Reading a minibinder interface, swap by swap

The surface this binder covers is a stretch of beta strands, with neighboring loops and part of a helix, where nonpolar side chains sit among charged and polar ones. It belongs to a DUF4830 domain-containing protein from Paenibacillus thiaminolyticus. Every structure and binding outcome here is computed, and none is measured.

The target sequence: MNRKISILRIALLFVSMFAGFHYWNDHRERSFTDLVSYPSNDFLSIGFRLNKPLDHSVSEWVSSEAEAATELMQFLGQYRLKKIGEADFRQFVGNRLFEFTISSSHSNPVIVHASENFVHILAGHYYKVVNGPIDVGWIKQFDEKHQSKKTGQ

The starting binder, 94 residues long: SGKVYVLKKPEGYDFKVFVSSNKMILDIVRQVSKKIVFFTVIEEDPDGGYILIIRAKIKSPDEVIKIIEEVFKKFGEKADIEFISEDEEEEVFG

Backbone model:
């Protein structure tokens, strides 16, 4: 009698603990580069876009130079991300600040849309930047550095 | 979803691809990246799905179109290819 009821209670406890563990694991802080990584030997290209709302313009470029992607990942690696829901993301998202795509020969591309405080990783999840905002000044300098490397330079 | 606009420009081609999922975007970008270097922009479609914009300095759109058609077929969908003129660029691309 009590053992059959206790077995049900124990089963419900395990289900609850399992659900709780998965929720915690999904919502713990992670570094940007833990969530967004690519094998450097598979690198093909990086495409980058910076929105310049004050100038009413955008900067777009693509590079086959791995240094651009390495530099960006080293910079972004200082930031920590915490998963949030899509509804929460949409509530706090203004215009996108920047986005990038890192293409690889044997892996899926890394595709990221970011603002100063929020990140969307495509085919994945939405995140808040815990130790933000992302340094906009650095992003602008990064854009200017690689934007000027047009053809024939 | 399923519509693909192709615009010839003096220096190359622009593509606007309406896809149903991010997985289609990832596959298209991966396959195209093996063949050419290109600019890409990704937008969410207010009506559902996603918009992938590809801007490439290429002489022919045929390889990109082939890749797009192959990815659509892989996902059980059919690509509806439409070539547009520069007169239609603002209406289609914005």
């Amino acid at each position: 009698m009590n053992r059959k009821i206790s077995i049900l209670r124990i089963a419900l406890l395990f289900v609850s603990m399992f659900a709780g563990f998965h929720y915690w694991n999904d919502h713990r802080e992670r570094s940007f580069t833990d969530l967004v990584s690519y094998p450097s030997n598979d690198f093909l290209s990086i495409g980058f876009r910076l929105n310049k709302p004050l100038d009413h313009s955008v900067s777009e470029w693509v590079s086959s130079e791995a240094e651009a992607a390495t530099e960006l990942m080293q910079f972004l690696g200082q930031y920590r991300l915490k998963k949030i829901g899509e509804a929460d993301f949409r509530q706090f998202v203004g215009n996108r600040l920047f986005e990038f795509t890192i293409s690889s020969s044997h892996s899926n591309p890394v595709i990221v849309h970011a603002s100063e405080n929020f990140v969307h990783i495509l085919a994945g999840h939405y995140y808040k930047v815990v130790n933000g905002p992302i340094d906009v000044g650095w992003i602008k300098q990064f854009d200017e550095k690689h934007q000027s490397k047009k053809t024939g330079q | 979803s399923g519509k693909v606009y192709v615009l010839k420009k003096p220096e190359g081609y622009d593509f606007k691809v309406f896809v149903s999922s991010n997985k289609m975007i990832l596959d298209i970008v991966r396959q195209v990246s093996k063949k050419i270097v290109f600019f890409t922009v990704i937008e969410e479609d207010p009506d559902g799905g996603y918009i992938l914009i590809i801007r490439a300095k290429i002489k022919s759109p045929d390889e990109v179109i082939k890749i797009i058609e192959e990815v659509f077929k892989k996902f059980g969908e059919k690509a509806d290819i439409e070539f547009i003129s520069e007169d239609e660029e603002e209406e289609v691309f914005g």

The binder meets the target mainly through its first helix and third strand. All swaps are in the binder, and each design is built on the best design so far and compared with it.

On the binder's third strand, T40 rests against target T101, while I42 lies against target I111, H113 and L122. Does T40S+I42S leave predicted binding increased, decreased or unchanged? Increased, and both swaps carry forward. S40 only grazes target T101. S42 keeps a backbone hydrogen bond to target R96 and trades the nonpolar contacts for a hydrogen bond to target H113. That bond may explain the gain, but neither swap is tested alone.

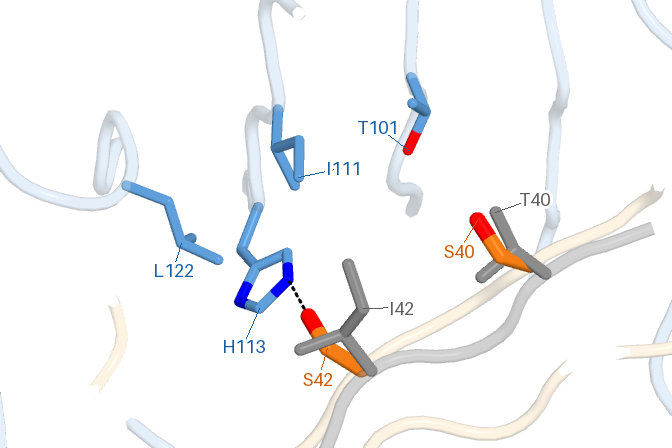
T40S+I42S, with old side chains in gray, new ones in orange, and target T101, I111, H113 and L122 in blue. In every panel, a dashed line is a polar contact in that particular model; the text counts only contacts that most of the models share.

Binder F38, in a loop, just brushes target V62. If F38W were built, would it be expected to beat the best design so far? Probably not; it would fall short. Tryptophan only skims target V62 and S64, and the binder shifts, losing contacts with target I111 and N108 and a hydrogen bond to target S103. The larger ring seems to unsettle the fit.

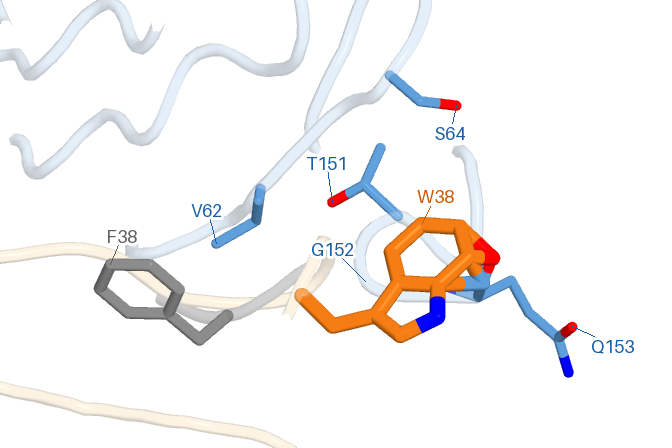
F38W beside target V62 and S64.

Binder F39 lies against target E60, W61 and V62, and its neighbor S40 grazes target T101. Does F39H+S40V make the binder hold on better? No, predicted binding is worse. H39 hydrogen bonds to the backbone of target F48 and V40 meets target T101, but the binder's first helix loses contacts with target N108, P109 and I111. Those losses may outweigh the local gains, though neither swap can be singled out.

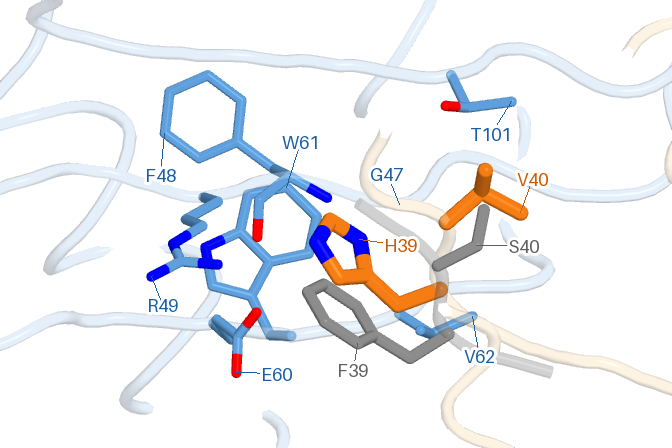
F39H+S40V among target F48, R49, E60, V62 and T101.

In the first helix, binder L26 nestles against target P109, I111 and A123. Is L26M worth pursuing? Not for binding, which is predicted to stay about the same. Methionine keeps target P109 and I111 but loses A123, and binder F39 lets go of target V62. Another large nonpolar side chain apparently serves about as well. Leucine stays.

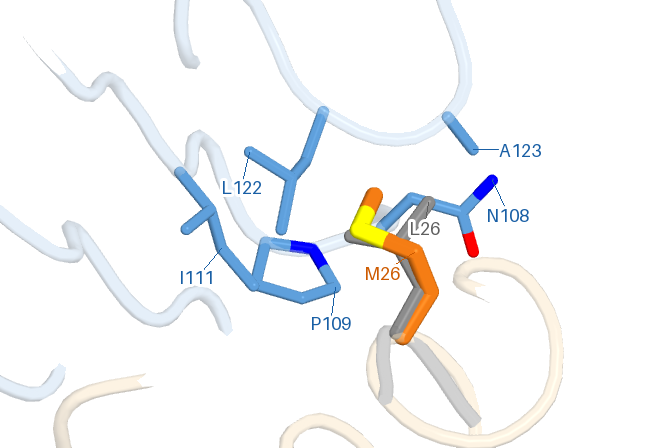
L26M near target P109, I111 and A123.

Next door, binder I25 leans on target L122. Does I25Q raise predicted binding, lower it or leave it alone? It lowers it. The variant cannot be placed reliably on the target, so its contacts are unknown. A polar amide is plausibly a poor partner for the target's leucine.

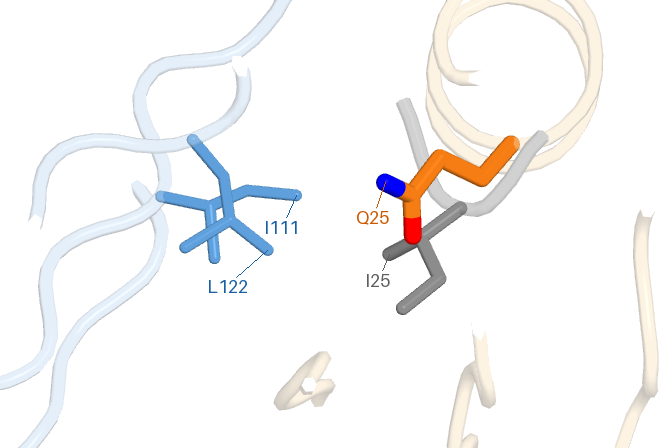
I25Q with target I111 and L122.

Binder E44, on the third strand, forms a salt bridge with target R90, and binder R55, on the fourth, forms one with target E60. Would E44W+R55Y outdo the best design so far? Probably not; it is predicted to bind worse. No dependable arrangement emerges. Neutral aromatic rings cannot preserve either charge pair, which is a likely cost, but the two effects cannot be separated.

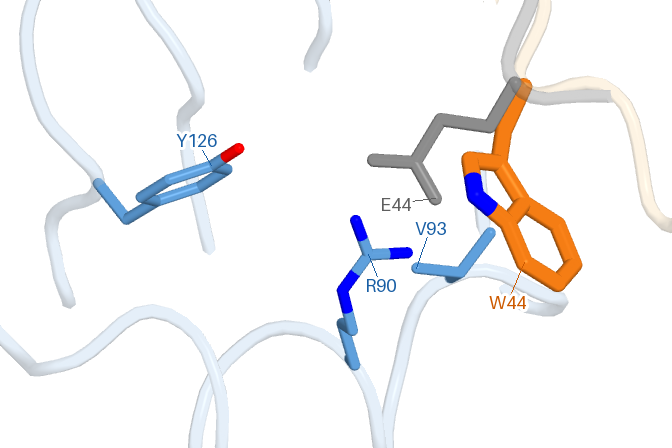
E44W, with the variant laid onto the earlier design's pose, near target R90, V93 and Y126.

R55M alone changes the binder's partner for target E60 and leaves E44 in place. Does it improve binding? No, predicted binding is far worse. The binder's position is again uncertain. Methionine is long but uncharged, so this and the previous design both suggest that positive charge matters at position 55.

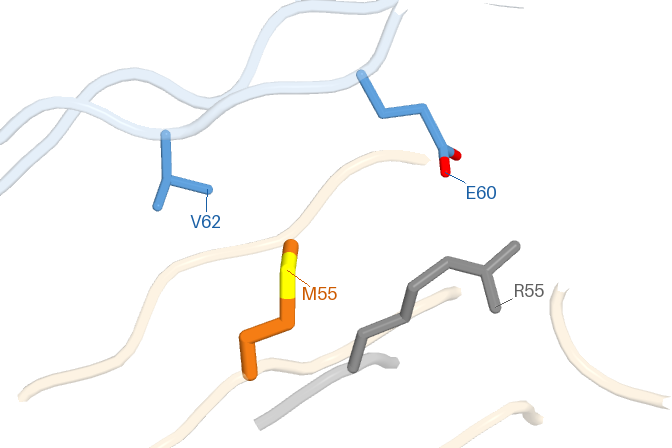
R55M beside target E60 and V62.

Binder K57 sits in a loop with no lasting target contact. Is K57Q worth taking further? Not for binding; the prediction is about even. Glutamine only brushes target T151, so the position probably contributes little with either residue.

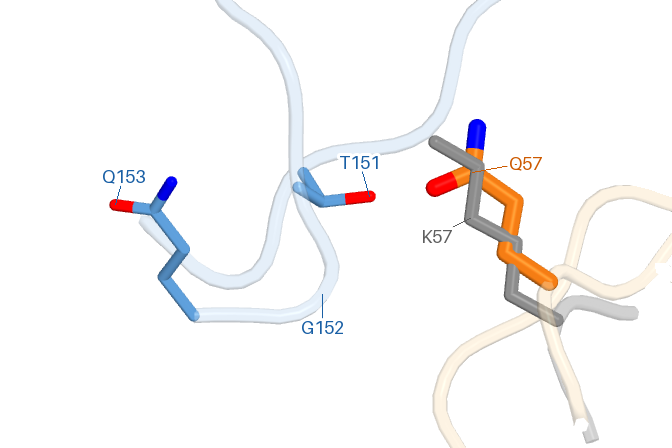
K57Q near target T151, G152 and Q153.

Back at binder L26, which touches target P109, I111 and A123, does L26Q send predicted binding up, down or nowhere? Down. Glutamine keeps only a faint touch on target A123. Binder R30 also loses target P109, and binder S33 loses its hydrogen bond to target S103. Glutamine is close to methionine in size, so polarity looks like the problem on this nonpolar patch.

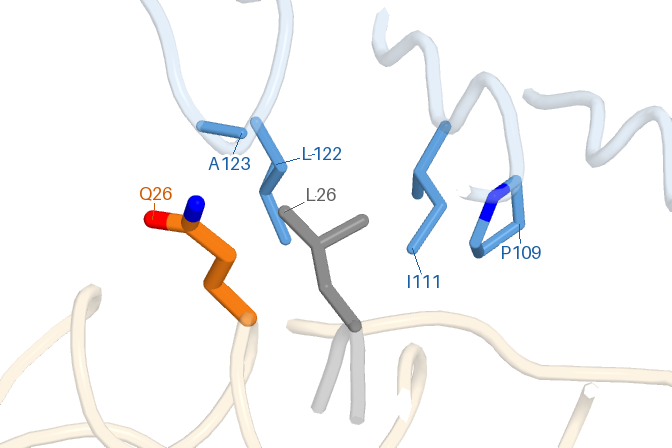
L26Q with target P109, I111, L122 and A123.

L26S replaces the same leucine, facing the same patch, with serine. If built, would it beat the best design so far? Probably not; it is expected to fall short. There is no trustworthy placement to inspect, but serine is both small and polar, and presumably cannot cover what leucine and methionine do.

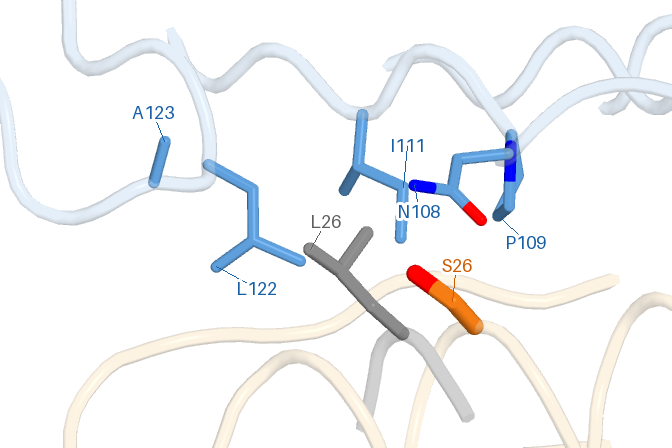
L26S near target P109, I111 and A123.

Earlier in the first helix, binder N22 touches target L122. Does N22E help? Yes, predicted binding goes up by a lot, and the swap joins T40S+I42S. Glutamate lies against target L122 and A123 and hydrogen bonds to target H120 and the A123 backbone. Its longer reach and two accepting oxygens probably let it anchor the helix here.

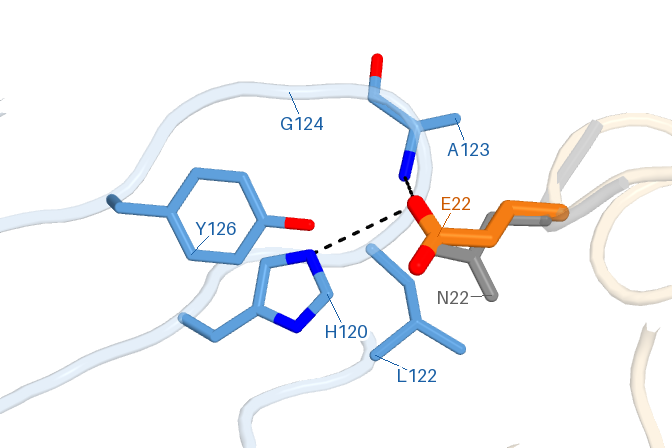
N22E beside target H120, L122 and A123.

In this new best design, binder L26 touches target I111 and A123, while binder R30 meets target S107 and P109 and hydrogen bonds to N108. Is L26A+R30K worth pursuing? No, it is predicted to bind far worse. Alanine hardly reaches target A123, and lysine touches only target N108. The binder shifts, making new contacts with target G47, F48 and R49, while its F39 and V41 lose earlier ones. Lost bulk at position 26 is a plausible cause, though both swaps could contribute.

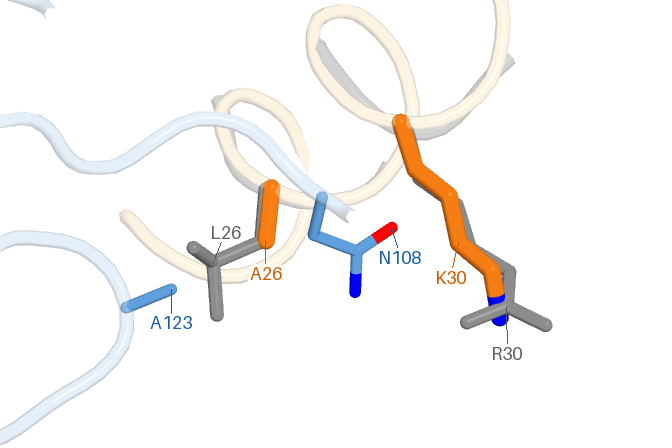
L26A+R30K, with the old binder laid onto the new pose, near target N108 and A123.

On the third strand, binder V41 sits against target R49 and E99. With V41H, is predicted binding increased, decreased or unchanged? Greatly increased, and the swap is kept. Histidine still rests on target R49 and adds a hydrogen bond to E99. A polar ring likely suits these charged neighbors better than valine does. The gain comes despite binder R55 now lying near the like charge of target R49.

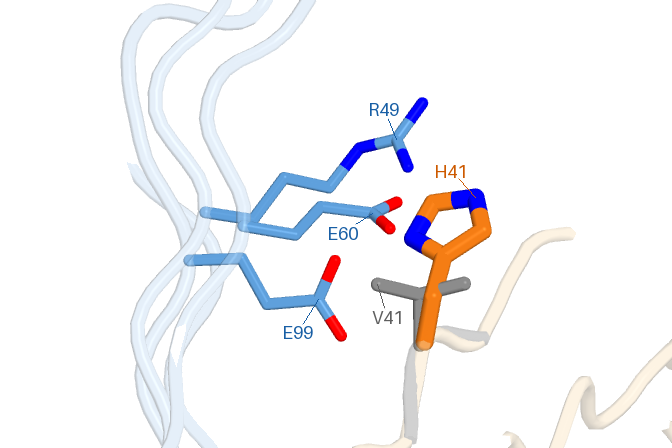
V41H among target R49, E60 and E99.

Binder V92, in the third helix, makes no consistent contact with the target. Would V92I beat the best design so far? Probably not; they are predicted to be about even. Isoleucine also stays off the interface, which likely explains the tie, although binder R30 picks up a contact with target S107. Valine stays.

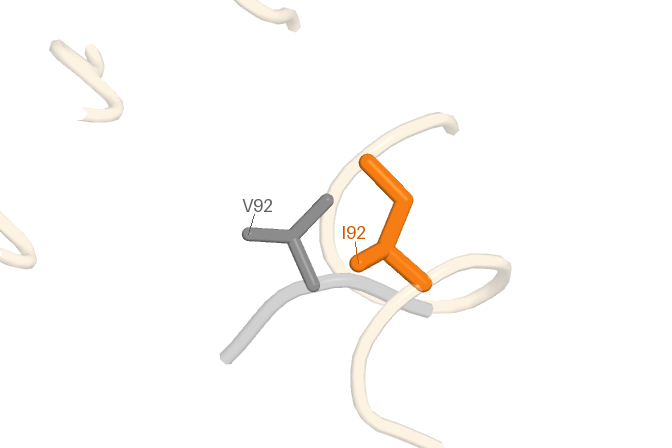
V92I, with no target residue close enough to be drawn.

Binder R30 lies against target N108 and P109, while binder D87, in the third helix, has no regular partner on the target. Does R30K+D87E make for better binding? No, predicted binding stays about the same, and neither swap is kept. K30 hydrogen bonds to target N108 and still touches P109, and E87 remains out of contact. Lysine seems tolerable here, which points toward L26A as the trouble in the earlier pair, although the backgrounds differ.

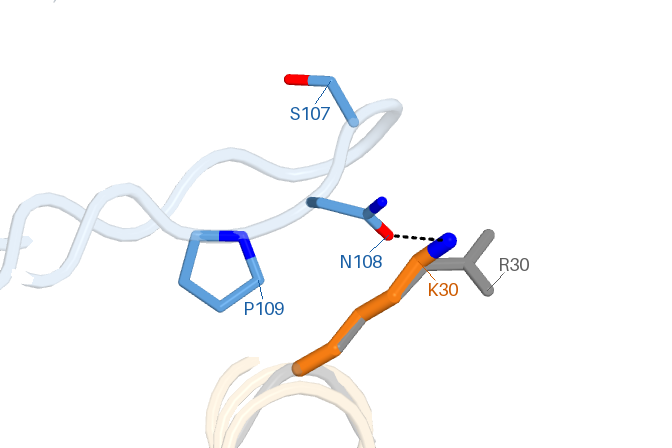
R30K beside target S107, N108 and P109.

The best design overall is N22E+T40S+V41H+I42S. It is predicted to bind far better than the start, and its interface is modelled with confidence.

Its sequence: SGKVYVLKKPEGYDFKVFVSSEKMILDIVRQVSKKIVFFSHSEEDPDGGYILIIRAKIKSPDEVIKIIEEVFKKFGEKADIEFISEDEEEEVFG

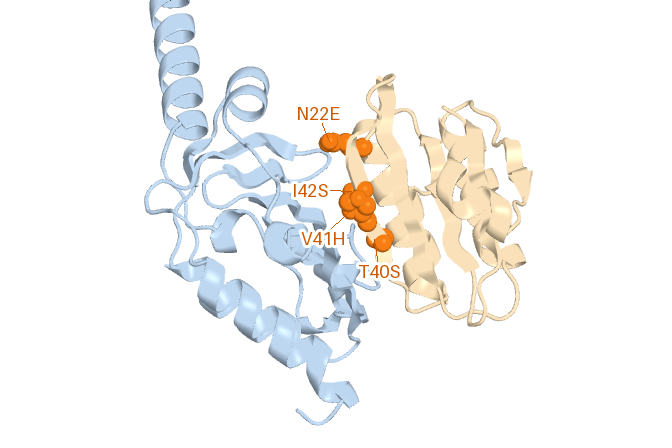
The whole final complex, with the target in pale blue, the binder in pale orange and side chains that differ from the start as orange spheres.

So what does this target want? On the binder's first helix, the predictions favor glutamate at 22 to hydrogen bond with target H120 and the A123 backbone. Beside it they favor sizable nonpolar residues: isoleucine at 25 against target L122, and leucine or methionine at 26 against target I111.

On the binder's strands, they favor hydrogen bond partners, with histidine at 41 for target E99 and serine at 42 for target H113, the latter tested only alongside serine at 40. They also favor keeping arginine at 55 opposite target E60 and, on the weaker evidence of paired swaps, binder F39 and E44. The swaps tried at binder positions 57, 87 and 92 make little predicted difference. The things to avoid are glutamine at 25, small or polar side chains at 26, tryptophan at 38 and loss of the positive charge at 55.